# Mutating a minibinder against a pentapeptide repeat protein

The target is a bacterial pentapeptide repeat-containing protein.

Target sequence: MPSPRALTKDEVVDMVRRGESLDGADLRGTDLSGIDLAGRSLRHAKLGEALLVRANLSGTDLSGASLWHADLKYADLSGANLEDADLDFCDLEGVTLKGARIRKTTFPLRRVAMSDVMASVQTGRRLTVNEDDGDEEDPI

Starting binder sequence: MSKLEEAMNEFNKEFKEKLSKAIAEAKKEGKSKREQLKIGQKALSDFFDEKFPKIVEAIKDLGLSEEELKVIDFVLYFNAQEMIDEEVFNKN

Structure prediction before any mutation:
Amino acid sequence: MPSPRALTKDEVVDMVRRGESLDGADLRGTDLSGIDLAGRSLRHAKLGEALLVRANLSGTDLSGASLWHADLKYADLSGANLEDADLDFCDLEGVTLKGARIRKTTFPLRRVAMSDVMASVQTGRRLTVNEDDGDEEDPI
Amino acid sequence: MSKLEEAMNEFNKEFKEKLSKAIAEAKKEGKSKREQLKIGQKALSDFFDEKFPKIVEAIKDLGLSEEELKVIDFVLYFNAQEMIDEEVFNKN
């Protein structure tokens, strides 16, 4: 009997094609790089350690989602709702946030500056990430 | 701006006190760093929801724009996240 597991990329693509919500979806560790999820709902989705390199997440509803340790390099989060989302330990290099809602969003402070986040929200400037992540005690 | 600084300082002081207690208890219970961060994040979310509207009311006579209030919102929340990291990872 198979154990509960994260959805595969193909399963996600099928759900998107059918117009299904991804709210609460288990996507932990799934390779979603390059995926187009623009405008979709992923409220409270579990995206820990997911690969989202160059994903189109523009206008997504990611409120309350957990992206703990996700790789978001060069993803487009313009207009996304990130309220209450957890982006700690994410790689946000090259991410754009123009018009994103970031109220109560947890950012990886050791890697991104507050001023860079605000600038990206205001202008769409791509984020720059510090390479020295000194948090090695409990990265999980 | 003195009134605003006082309100933000009081927010920060009160949150740090609540946070320190919550994290000390979590460490005593043997919670992992990930669990401690989640405890701190929830404490911040709850505290912010309770206190930020009171800050806005206390400073309303300053006539701040919605954009200025959004900046204050973000600055308070971001700085409180720094306190969580300091408390969990013992970075005094």

Every structure and outcome here is a computer prediction, with nothing measured in a laboratory.

1. True or false: L37Y, Q41Y and D85E together weaken predicted binding. In the binder's second helix, L37 rests against target W68 and F89 while Q41 grazes target D86, D88 and T106. In its third helix, D85 forms a salt bridge with target R110. True, predicted binding is far weaker than for the starting design. E85 keeps the bridge and Y41 meets target T106, but Y37 only skims the surface, and binder Q81 loses its hydrogen bond to the target's T105 backbone. Tyrosine may fit poorly where leucine sat, though no mutation can be blamed alone.

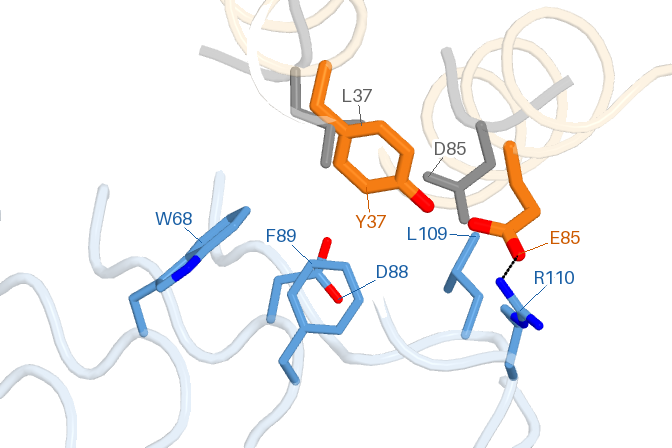
L37Y and D85E near target W68, D88, F89, L109 and R110, with old side chains gray, new ones orange and target residues blue. The close-ups each come from a single predicted structure, whose polar contacts are dashed; some don't hold up in repeat predictions, and the text doesn't count them.

2. Would you expect V75F, Y77W and Q81D to help the starting design engage the target? In the third helix, V75 touches target M114, Y77 lies against target K104, and Q81 contacts target T106 and L109 while hydrogen bonding to the backbone of T105 and F107. No, they are predicted to hinder engagement greatly. F75 and W77 keep the old contacts, and W77 adds a hydrogen bond to the target's T105 backbone. However, D81 loses glutamine's hydrogen bonds, perhaps because it is shorter and lacks an amide donor, and binder F74 leaves target F107 and V117.

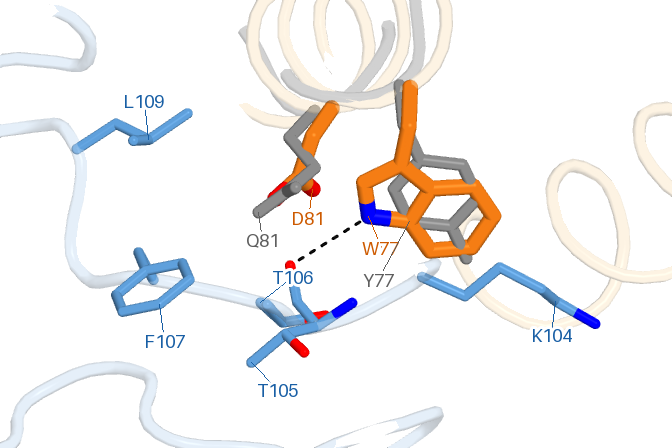
Q81D and Y77W beside target K104, T105, T106, F107 and L109.

3. Suppose K33R, D73K and F78Y are swapped in: would that be an upgrade? Binder K33, in the second helix, has a backbone hydrogen bond with target D138. In the third, D73 pairs with target R103, and F78 touches target L109 and M114. No, the prediction is a severe downgrade. This candidate cannot be placed reliably on the target, so its contacts are unknown. Repulsion between K73 and target R103 is one plausible cause.

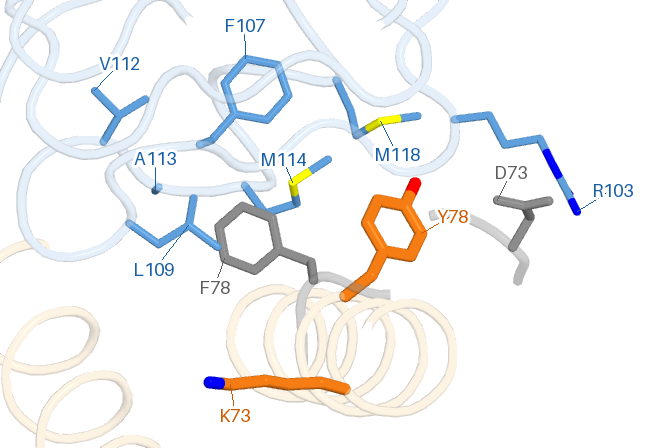
F78Y and D73K with target R103, F107, L109, M114 and nearby residues.

4. Is binding preserved with L37V alone, which shortens the leucine lying against target W68 and F89? No, predicted binding is reduced, and the starting design remains the best design so far. V37 makes no lasting contact, and binder D85 loses its salt bridge with target R110. Valine is hydrophobic too, but probably cannot reach the aromatic rings.

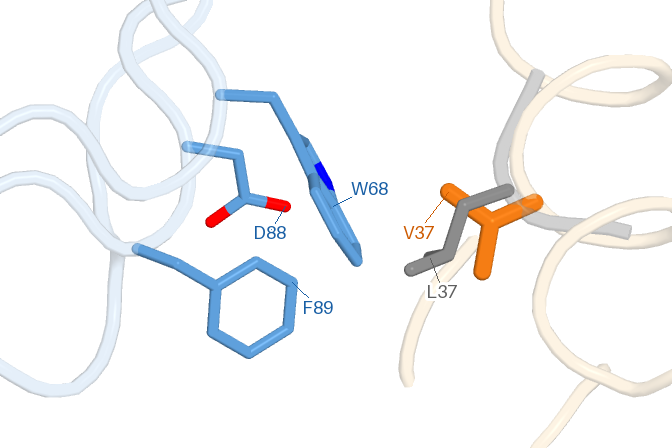
L37V beside target W68, D88 and F89.

5. Suppose Y77W is introduced by itself, replacing the tyrosine against target K104: what happens to binding? It is predicted to improve, and this candidate becomes the best design so far. W77 stays against K104 and hydrogen bonds to the target's T105 backbone, probably through its ring NH, which may explain the gain. Binder F78 picks up target F107 and binder F89 picks up target P139, although binder F74 loses target F107, M114 and V117. The second candidate's setback therefore seems to involve V75F, Q81D or both.

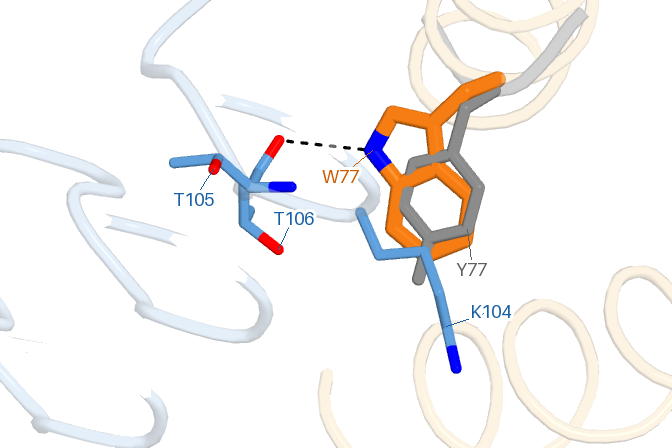
Y77W beside target K104, T105 and T106.

6. True or false: adding E82K to the Y77W design weakens predicted binding. E82, in the third helix, only brushes target L109. False, predicted binding barely shifts, and the mutation is not kept. K82 brushes the same leucine, while contacts from binder Q41 to target T106 and from binder F89 to target P139 disappear. The charge reversal is probably tolerated because this position has no charged partner.

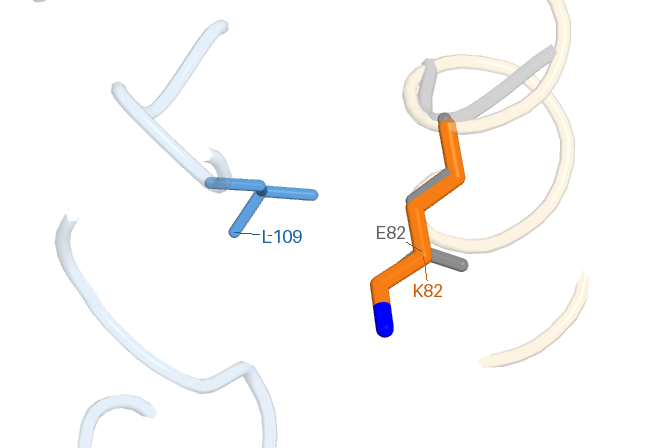
E82K beside target L109.

7. Would you expect D73E to help, given that D73 already lies against target R103 in a salt bridge? No, modelled engagement seems unaffected, so D73 stays. E73 makes the same contact and the same bridge. The long, flexible arginine can apparently accommodate either length of acidic side chain.

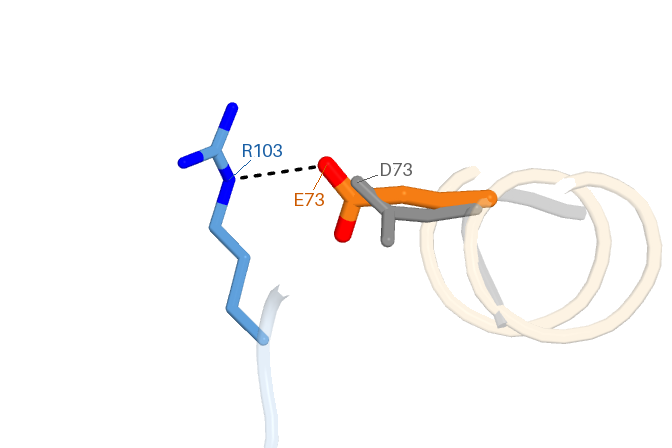
D73E beside target R103.

8. Would swapping in Q41K, D73E and F78I be an upgrade? In the best design so far, Q41 hydrogen bonds to target T106, D73 pairs with target R103, and F78 nestles against target F107, L109 and M114. No, it is a large predicted downgrade. K41 gains salt bridges with target D86 and D88, but I78 retains only M114, and binder S45 loses its hydrogen bond to target K104. Since D73E alone is neutral, suspicion falls on the other mutations, with the lost aromatic ring at 78 a plausible cause.

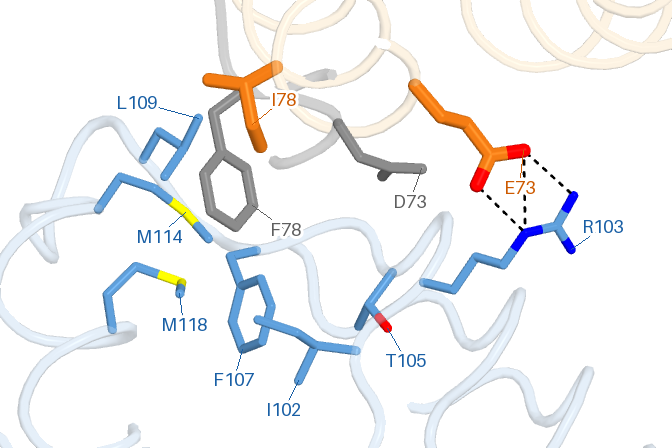
F78I and D73E with target R103, F107, L109, M114 and nearby residues.

9. Is binding preserved in the Q81V candidate? Q81 touches target T106 and L109 and hydrogen bonds to the target's F107 backbone. No, predicted binding is greatly reduced. V81 keeps only the L109 contact. As with aspartate earlier, a shorter side chain with no hydrogen bond donor seems unable to stand in for glutamine along this target loop.

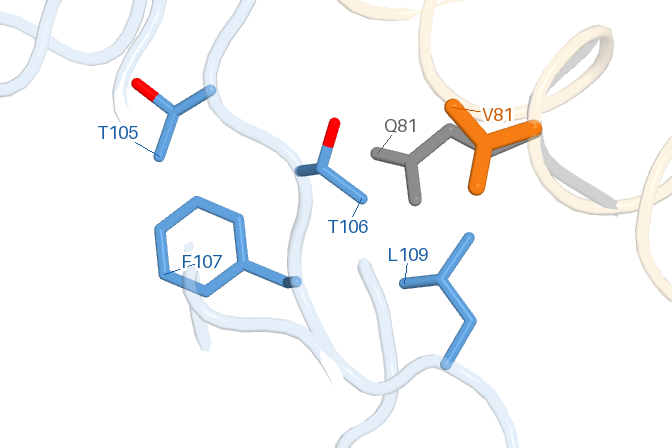
Q81V beside target T105, T106, F107 and L109.

10. Suppose R34L, S45E and W77H are introduced: what happens to binding? In the second helix, R34 lies against target W68 and I140, and S45 hydrogen bonds to target K104. Binder W77 touches that lysine and bonds to the target's T105 backbone. Binding is predicted to weaken sharply. No dependable arrangement of the complex emerges, so contacts cannot explain the result, though disturbing several interface positions at once may simply cost too much.

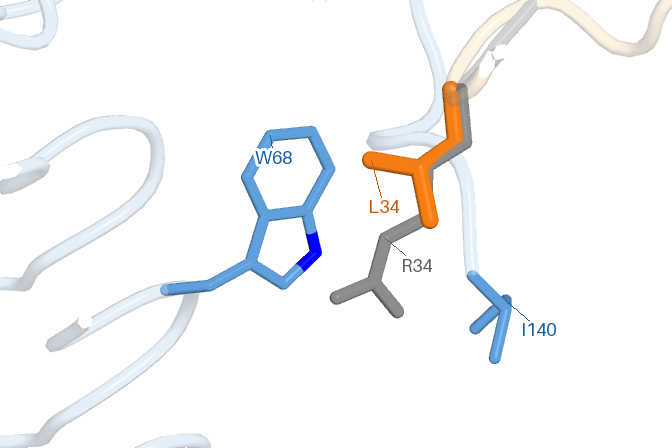
R34L near target W68 and I140, with the candidate laid onto the earlier design's pose.

11. True or false: D73Q, F89Q and K91E weaken predicted binding. Binder D73 pairs with target R103, binder F89 at the end of the third helix touches target P139, and K91 in the following loop sits near the like-charged target R110. True, binding is computed to be weaker. Q73 trades the salt bridge for a hydrogen bond, and neither Q89 nor E91 holds a stable contact, though binder V75 gains target M114. Losing the charge pair or the proline contact may outweigh any relief from repulsion.

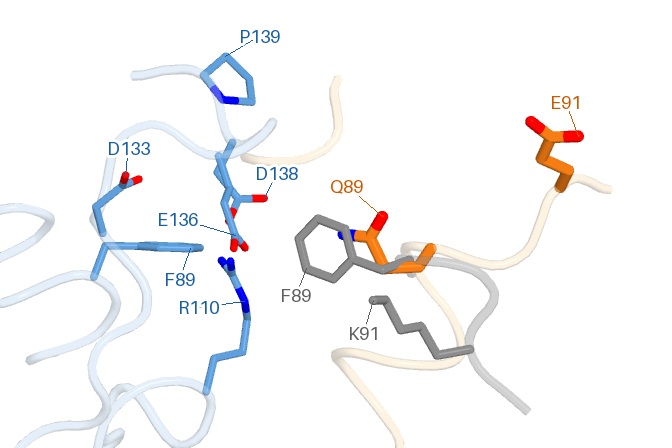
F89Q and K91E with target F89, R110, D133, E136, D138 and P139.

12. Would you expect R34M, replacing the arginine against target W68 and I140, to help engagement? No, it is predicted to hinder it. M34 still meets W68 but loses I140. Arginine's longer reach, and the way its flat, positive tip suits an aromatic ring, may be hard for methionine to match.

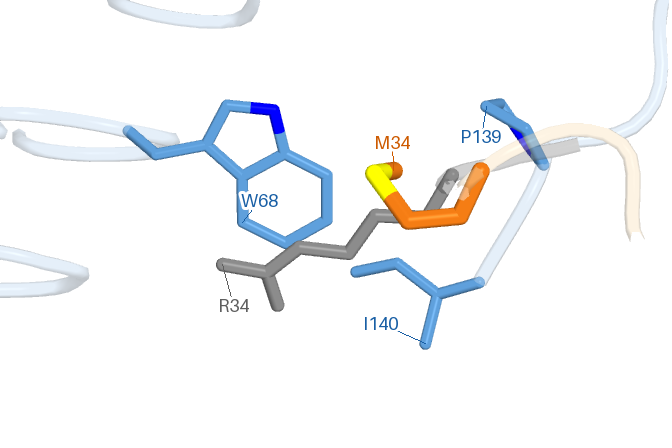
R34M beside target W68, P139 and I140.

13. Suppose E67A is swapped in, removing a glutamate early in the third helix that hydrogen bonds to target Q122: is that an upgrade? No, the prediction is more of a wash, and E67 stays. A67 has no persistent contact with the target. The lost bond probably contributes little, as is common where water can replace a polar partner.

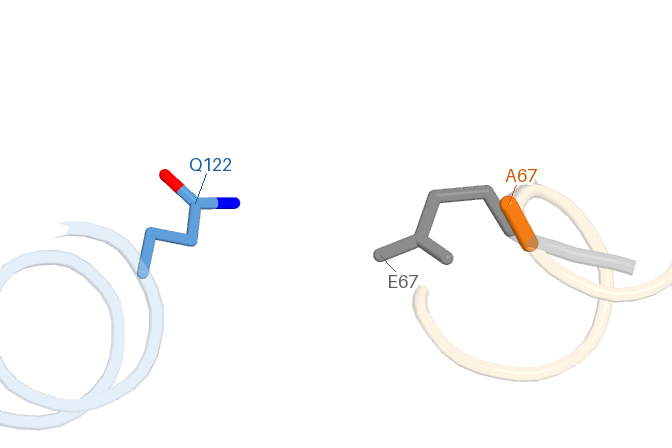
E67A beside target Q122.

14. Is binding preserved with S45L, which replaces the serine hydrogen bonded to target K104? No, predicted binding is reduced. L45 leans on the lysine but cannot accept its hydrogen bond. Binder Q41 also loses its bond to target T106, while binder Q81 regains one to the target's T105 backbone. A small polar side chain seems to suit this spot better than hydrophobic bulk.

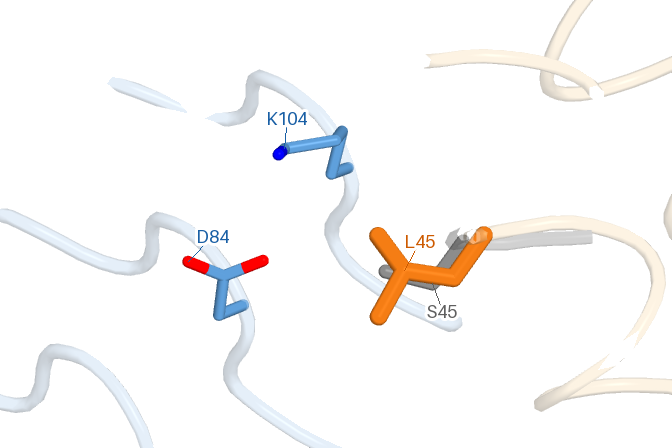
S45L beside target D84 and K104.

15. Suppose F52L, V75T and F78W are introduced: what happens to binding? F52, in the second helix, grazes target R103, V75 grazes target M114, and F78 sits against target F107, L109 and M114. Binding is predicted to improve, and all three join Y77W in the best design so far. L52 and T75 remain marginal, whereas W78 keeps the old contacts and extends to target V112, A113 and V117. Binder F74 recovers target F107, M114 and V117, although binder Q81 loses its bond to the F107 backbone. The larger ring plausibly covers this hydrophobic patch better, but F78W is not tested alone.

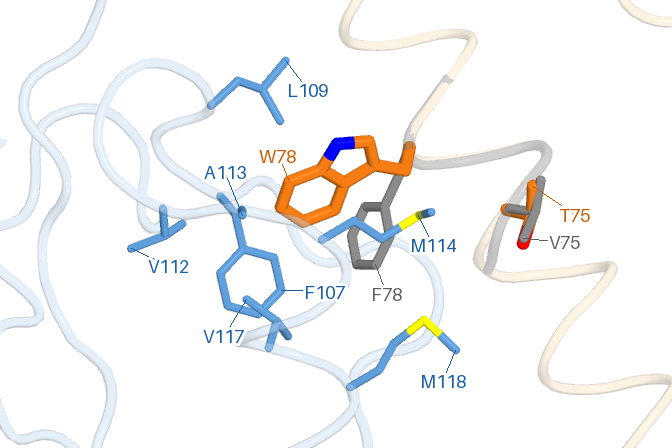
F78W and V75T with target F107, L109, V112, A113, M114, V117 and M118.

16. True or false: adding F48L, F89Y and K91Y weakens predicted binding. F48, in the second helix, rests against target R103 and K104, while binder F89 and K91 now only brush target R110 and D135, respectively. False, predicted binding hardly moves, and the mutations are not kept. L48 retains K104 but loses R103, Y89 skims target F89, and Y91 settles against target R110. Small gains and losses may cancel.

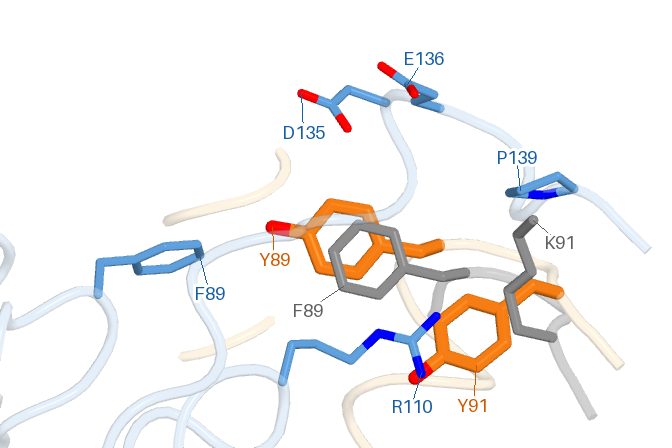
F89Y and K91Y with target F89, R110, D135, E136 and P139.

The best design overall is candidate 15, which carries F52L, V75T, Y77W and F78W. Its interface is modelled with confidence, and it is predicted to bind better than the starting design.

Final binder sequence: MSKLEEAMNEFNKEFKEKLSKAIAEAKKEGKSKREQLKIGQKALSDFFDEKLPKIVEAIKDLGLSEEELKVIDFTLWWNAQEMIDEEVFNKN

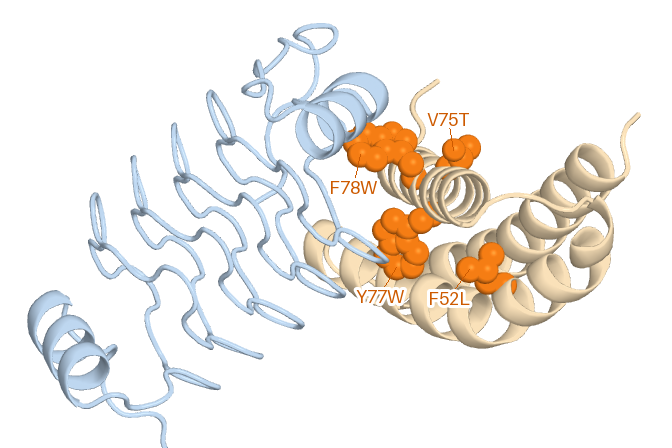
The whole final complex, with the target pale blue, the binder pale orange and side chains that differ from the start as orange spheres.

What does this target want from a binder? The predictions favor large aromatic side chains on the third helix. Binder F74 and W78 together cover the hydrophobic patch of target I102, F107, L109, V112, A113, M114, V117 and M118. Binder W77, the only mutation to improve the prediction by itself, lies against target K104 and hydrogen bonds to the T105 backbone. Position 81 favors glutamine, which reaches target T106 and L109.

Around that core, the predictions favor an acid at binder position 73 for target R103, with aspartate and glutamate about equal, and a small hydrogen bonding residue at 45 for target K104. The final model also has salt bridges from binder D49 to target K104 and from binder D85 to target R110, though neither is tested in isolation. On the second helix, arginine at 34 and leucine at 37 suit the surface around target W68.

The predictions disfavor shortening binder L37 or Q81 to valine, or putting methionine at 34 or leucine at 45. Candidates that remove the negative charge at 73 or the ring at 78 also fare worse, although other mutations accompany those changes. The substitutions at 67 and 82 make little predicted difference.